The target is a DUF3846 domain-containing protein from Gemmiger.

Target sequence: MNQNEEIRVLYVQPGKYPEEIKIPNTLETFQKYVCGSIESVRLDRDAYIICNDEGKLLPLPPNRLYGPTDFFAGPFLICGDGGEDLISLTDSQITKLQNMRKNITHP

Starting nanobody, numbered sequentially along the chain: EVQLVESGGGLVQPGGSLRLSCAASGGDDDGGFMGWFRQAPGKEREFVAAIIFSNGKTAYADSVKGRFTISADNSKNTAYLQMNSLKPEDTAVYYCAKMDILGPPDWGQGTLVTVSS

Structure prediction before any mutation:
């Protein structure tokens, strides 16, 4: 993880519009925002979802559908794919993702 | 272009019951992931209950567990919220939401529930 720089990410909370925030690119910060241990799930070629790996086992509210029968529980982050590191989302990615009108599909 | 229409709100005494309905229409999406949120004056909108139409899986806020029941009629693309043992703190505008999209959720117009003696 890139420990010294902030990255631009989307913060997605249950019932809320995806919010652009800048956060330190650290495990500790990601765990804070998702309320526990993290799991990464590929969203598309250029982005990852960082979510709580025990979200469905904890009393976290359902957030968004993931495939036809599954969902992400609790808040999650969307980050850019830098290969070995997570990176900032671009302006184009943020605009596209903030206005996505289809559900998130399983890979 | 999903349209959500809530109904069933009203005035009720503490300990009473109401049943809310949320009918989805329009667009190209049948069923999905629907829920109820509520907003009391001066407070942020908060999650109440949700259901996945395809498998009937539900989730509830702790404040309503055991008192509220969410259900769905897939043939009518409608979700229902049965609210029992109502308390004054349940007073709020209740919003139906379609929560399956990443961007802004689709919201209904809201239906007012007032619980007062």
């Amino acid at each position: 993880m890139n420990q010294n720089e902030e990255i631009r990410v989307l913060y997605v909370q249950p019932g809320k519009y995806p919010e652009e925030i800048k956060i330190p690119n650290t495990l500790e910060t990601f765990q804070k925002y998702v309320c526990g241990s993290i799991e990464s799930v590929r969203l598309d070629r250029d982005a990852y979802i960082i979510c709580n790996d025990e979200g469905k086992l904890l009393p976290l509210p359902p957030n968004r559908l993931y495939g036809p029968t599954d969902f992400f529980a609790g808040p999650f982050l969307i980050c850019g794919d830098g290969g070995e590191d997570l990176i900032s989302l671009t302006d184009s990615q943020i605009t596209k993702l903030q206005n996505m009108r289809k559900n998130i599909t399983h890979p | 272009e999903v349209q959500l229409v809530e109904s069933g709100g009203g005035l009720v005494q503490p300990g009473g019951s109401l049943r809310l309905s949320c009918a989805a229409s329009g667009g190209d999406d049948d069923g999905g992931f629907m829920g109820w949120f509520r907003q009391a004056p001066g407070k942020e909108r908060e999650f109440v209950a949700a259901i996945i139409f395809s498998n009937g899986k539900t989730a509830y806020a702790d404040s309503v567990k055991g008192r509220f029941t969410i259900s769905a009629d897939n043939s009518k693309n409608t979700a229902y919220l049965q609210m029992n043992s109502l308390k004054p703190e349940d007073t709020a505008v209740y919003y139906c939401a379609k929560m399956d999209i990443l961007g802004p959720p689709d919201w209904g117009q809201g239906t007012l529930v007032t619980v007062s003696s």

All structures and changes in binding described here are computational predictions, and none has been checked by measurement.

The first trial is M99K, in the binder's CDR3, and the predicted effect is strongly negative. M99 makes a backbone-to-backbone hydrogen bond with the target's L65. With lysine there, the complex cannot be modelled reliably. Lysine could make the same backbone bond, so the trouble may be a charge in a place suited to a hydrophobic side chain.

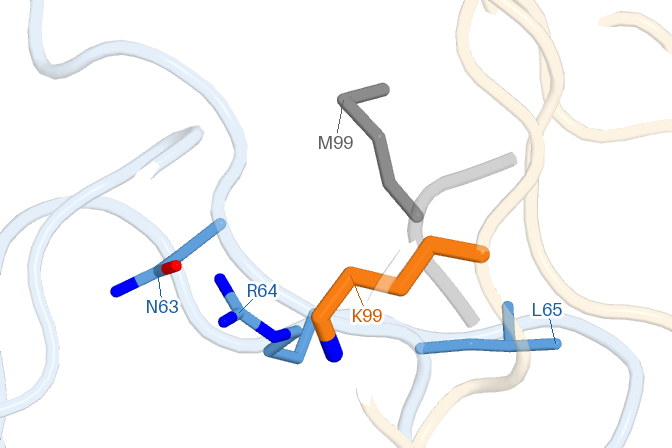
M99K laid onto the earlier pose, with the old side chain gray, the new one orange, and target N63, R64 and L65 blue. In every panel, a dashed line is a polar contact in that particular model; a bond that most other predictions lack is treated as absent in the text.

Next comes F33L+D100H, which is predicted to bind worse. In CDR1, F33 rests against the target's P62, R64, L65 and F71, while the smaller leucine reaches only R64 and L65. In CDR3, position 100 trades its contact with target L65 for a backbone hydrogen bond to R64. The thinner hydrophobic contact may matter, but either substitution could be responsible.

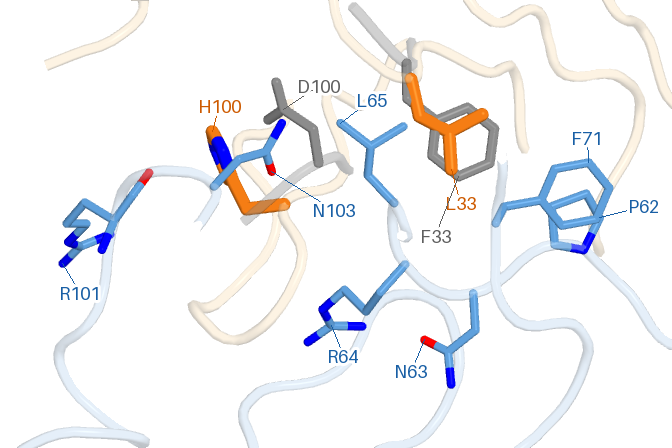
F33L+D100H beside target P62, R64, L65 and F71.

L102S, in CDR3, is predicted to be highly deleterious. The leucine nestles among the target's V12, F76, I78, L97, M100 and I104, and its backbone hydrogen-bonds to R64. Serine merely grazes target M100 and K102. A small polar side chain probably leaves this hydrophobic pocket unfilled.

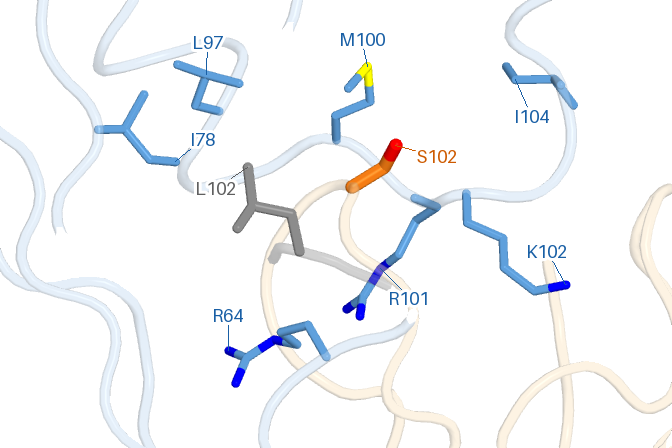
L102S with target I78, L97, M100 and I104.

With F33V+M99L, the binder is predicted to bind far worse. Valine keeps only target L65 from the patch that F33 covered. L99 retains the backbone bond to L65 and touches target N63, but the binder's G103 loses its hydrogen bond to R64. Valine may be too short, though we cannot separate its effect from the leucine's.

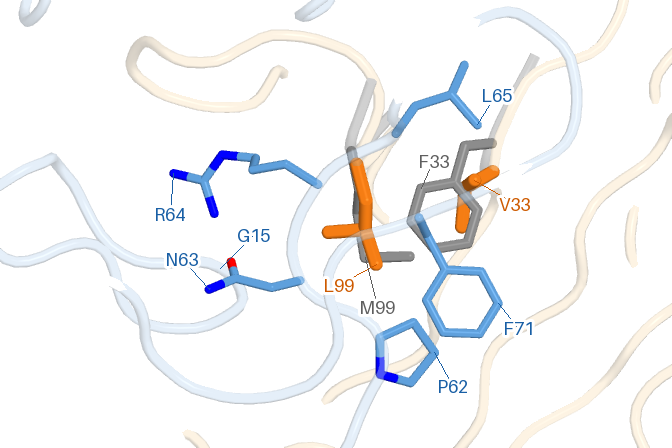
F33V+M99L near target P62, N63, R64, L65 and F71.

For M99K+D100H, the predicted effect is strongly negative. Both original residues meet target L65, and the variant yields no trustworthy model of the complex. M99K did this by itself, so we learn little about the histidine.

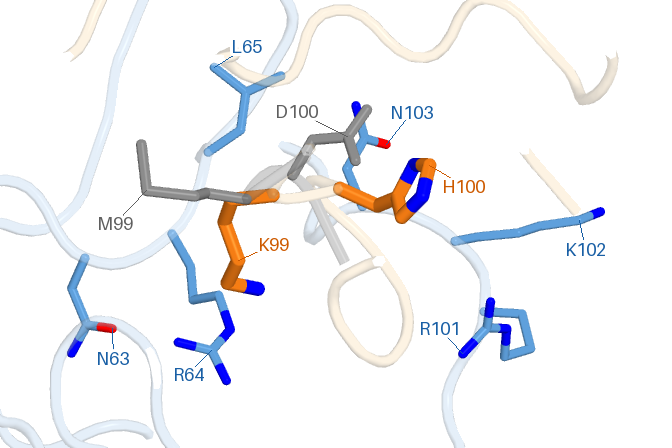
M99K+D100H laid onto the earlier pose, by target N63, R64 and L65.

Now take F33L+I52L, which is predicted to bind better. This time L33 holds the whole patch of target P62, R64, L65 and F71. In CDR2, L52 keeps target T69 and D70 and exchanges L65 for F71. The binder's A50 gains contact with P62, while its N55 loses a hydrogen bond to T69. The leucines may fit well together around F71, although neither is tested alone. This becomes the working design.

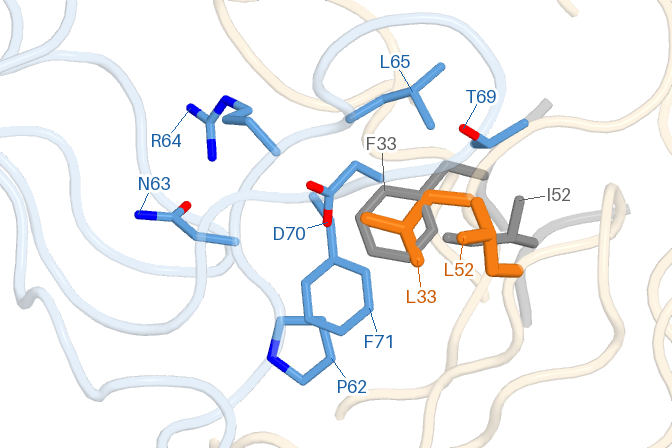
F33L+I52L around target P62, L65, T69, D70 and F71.

P105I, in CDR3, is predicted to be beneficial. Proline touches the target's G15 and R64, and isoleucine extends that contact to K16. The binder's neighboring P104 also meets target R101. A branched hydrophobic side chain plausibly covers this loop more fully, and I105 joins the working design.

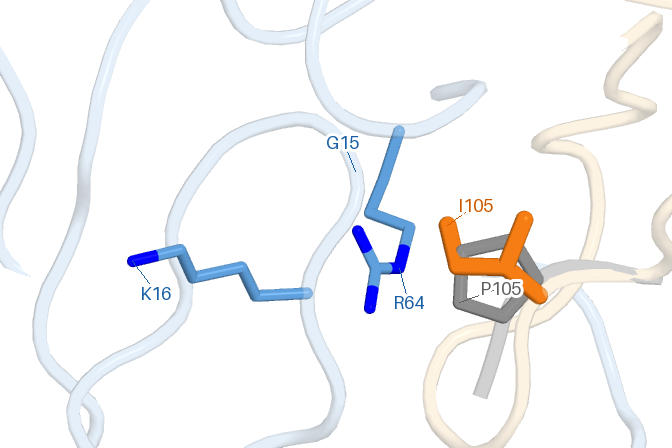
P105I against target G15, K16 and R64.

The pair G103E+I105Y is predicted to bind much worse. In CDR3, G103 makes backbone hydrogen bonds with target R64 and M100. Glutamate keeps the M100 bond and adds a salt bridge to target R101, but loses the R64 bond. Tyrosine gives up target K16, touches P14, and hydrogen-bonds to the backbone of G15 and N63. Meanwhile, the binder's L102 loses a backbone bond with target K102. The new contacts may come at the cost of how the loop sits.

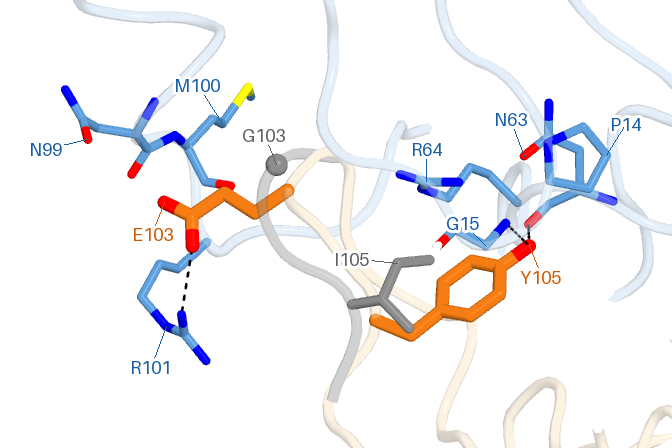
G103E+I105Y with target P14, G15, N63, R64, M100 and R101.

For I101K, also in CDR3, the predicted effect is positive. Isoleucine touches the target's R101 and K102, with a backbone hydrogen bond to R64. Lysine keeps the bond and the R101 contact, but loses K102 and brings a positive charge near that arginine. The salt bridge from the binder's D106 to target R101 also disappears. These contacts do not explain the gain. K101 is carried forward in the working design.

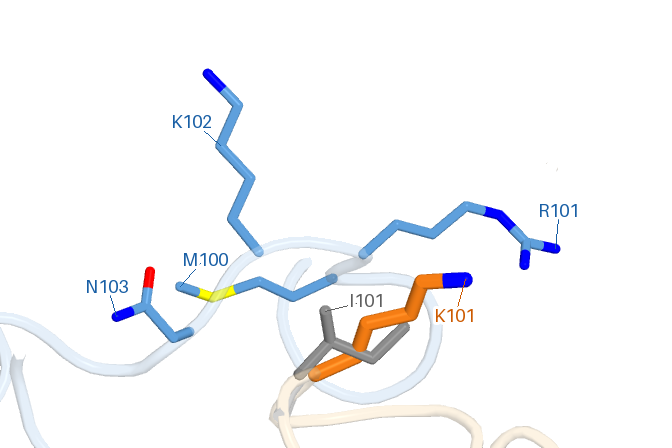
I101K beside target M100, R101, K102 and N103.

L33I is predicted to be deleterious. Isoleucine keeps target P62, R64 and L65 but misses F71. The binder's F47 also loses P62, and its L52 loses T69 and D70, although its S54 gains a hydrogen bond to T69. Leucine and isoleucine are the same size, so branching closer to the backbone probably fits this patch less well.

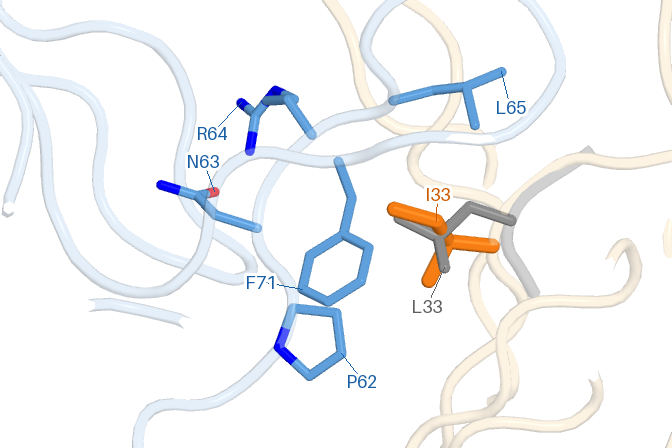
L33I facing target P62, R64, L65 and F71.

With L33G+D100P, the predicted effect is strongly negative. Both original side chains touch target L65, and the variant gives no dependable binding arrangement. Glycine removes a hydrophobic side chain while proline constrains the CDR3 backbone, and either could be enough.

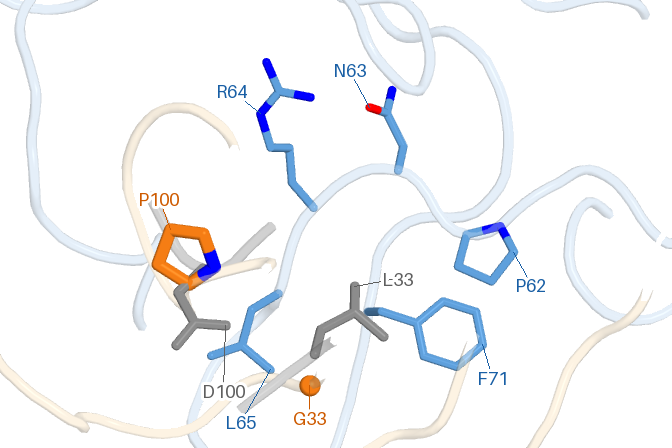
L33G+D100P laid onto the earlier pose, near target P62, R64, L65 and F71.

S54V, in CDR2, is predicted to be neutral. Serine touches target T69 and hydrogen-bonds to the backbone of P68, whereas valine keeps only the T69 contact. That bond appears dispensable, and the working design keeps serine.

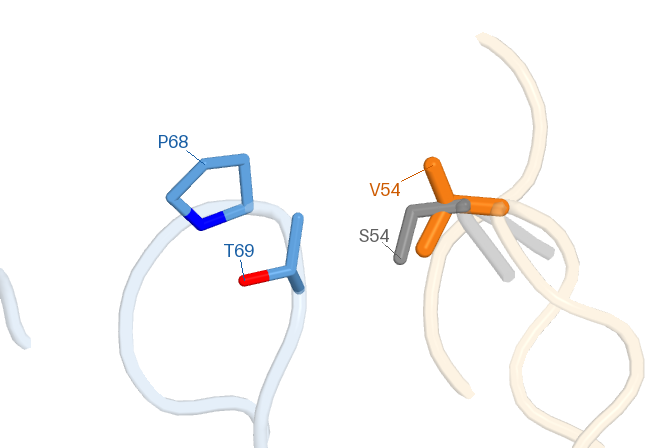
S54V next to target P68 and T69.

D29H+K101Q is predicted to bind about as well as the working design. Position 29, in CDR1, makes no lasting target contact with either residue. Glutamine preserves the backbone bond to target R64 and the contact with R101, without the like charges. This suggests that position 101 need not be positive. Neither substitution is kept.

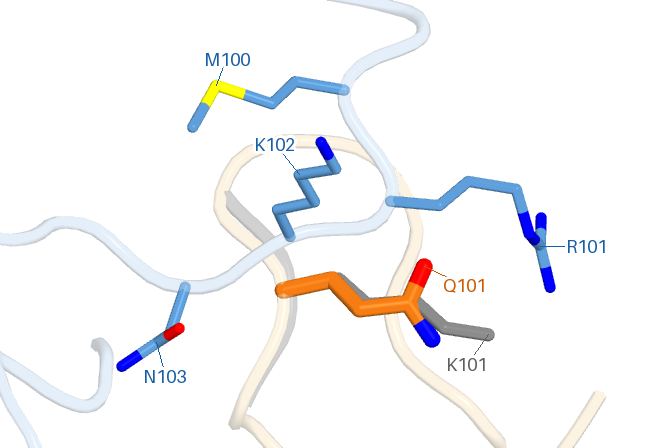
K101Q beside target M100, R101, K102 and N103.

D100N+L102Y is predicted to be severely deleterious. Asparagine still touches target L65, and tyrosine keeps leucine's pocket contacts and backbone bonds. The binder's I105 does lose target K16, but that hardly explains so large a drop. Tyrosine may be too bulky or polar for the pocket, or the aspartate's charge may matter.

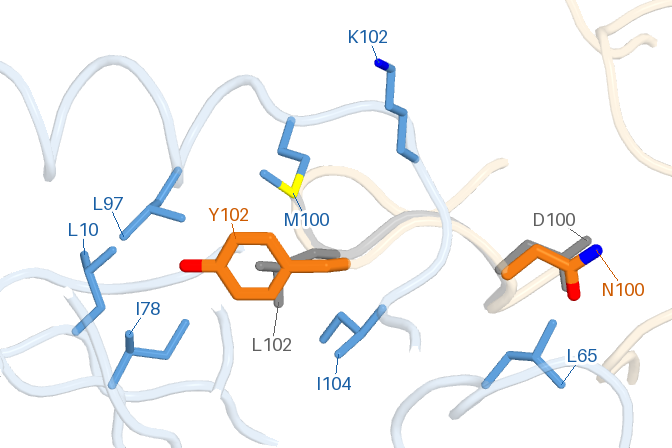
D100N+L102Y with target L65, I78, L97, M100 and I104.

G103M is predicted to bind far worse. Methionine reaches the target's Y17, P18 and Q98 and keeps the backbone bond with M100. However, the bond to R64 goes, as it did with glutamate, and the binder's L102 shifts away from target I104. Both replacements suggest that the loop needs glycine's small size or backbone freedom.

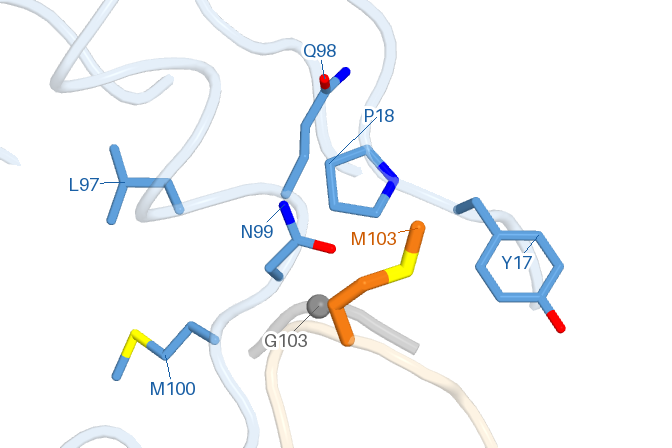
G103M among target Y17, P18, Q98 and M100.

For M99N, the predicted effect is again strongly negative. Methionine's backbone bonds to target L65, but with asparagine no reliable complex emerges. Since this uncharged polar residue fares like lysine, hydrophobic character may be what holds this part of CDR3 in place.

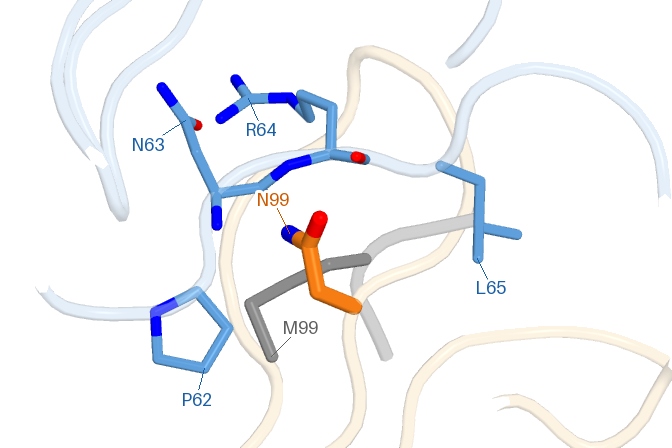
M99N near target P62, N63, R64 and L65.

The best design overall carries F33L+I52L+I101K+P105I and is predicted to bind far better than the starting nanobody, with a confidently modelled interface.

Final sequence: EVQLVESGGGLVQPGGSLRLSCAASGGDDDGGLMGWFRQAPGKEREFVAAILFSNGKTAYADSVKGRFTISADNSKNTAYLQMNSLKPEDTAVYYCAKMDKLGPIDWGQGTLVTVSS

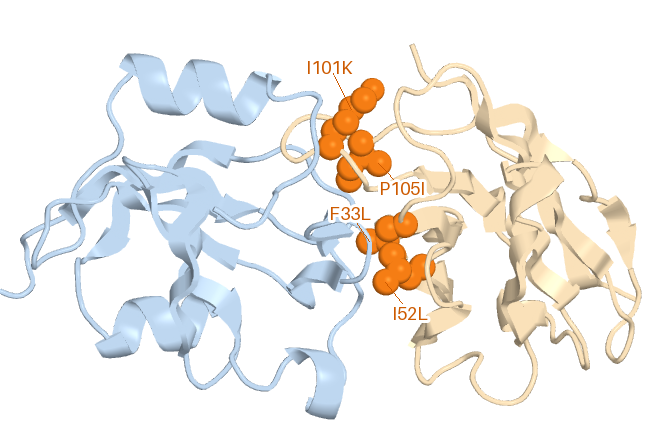
The final complex, with the target pale blue, the binder pale orange and the changed side chains as orange spheres.

So what does this target want? The predictions favor a CDR3 whose backbone hydrogen-bonds to the target's R64, L65, M100 and K102. Within that loop, they favor methionine at 99, glycine at 103, and leucine at 102 to fill the pocket formed by target F76, I78, L97, M100 and I104. Isoleucine at binder position 105 suits the target's G15 and K16, and leucines at 33 and 52 together cover the patch around target P62, L65 and F71.

There is more freedom at binder position 101, where lysine is favored over isoleucine and glutamine appears comparable, and at 54, where serine and valine fare alike. The binder's D100 is never changed alone, but every variant that replaces it is predicted to bind worse, so keeping it is the cautious choice.

The predictions argue against polar or charged residues at binder position 99, a small polar residue at 102, large side chains at 103, and replacements at 33 that lose touch with target F71. Above all, they favor preserving the fit of CDR3 over adding contacts that displace it.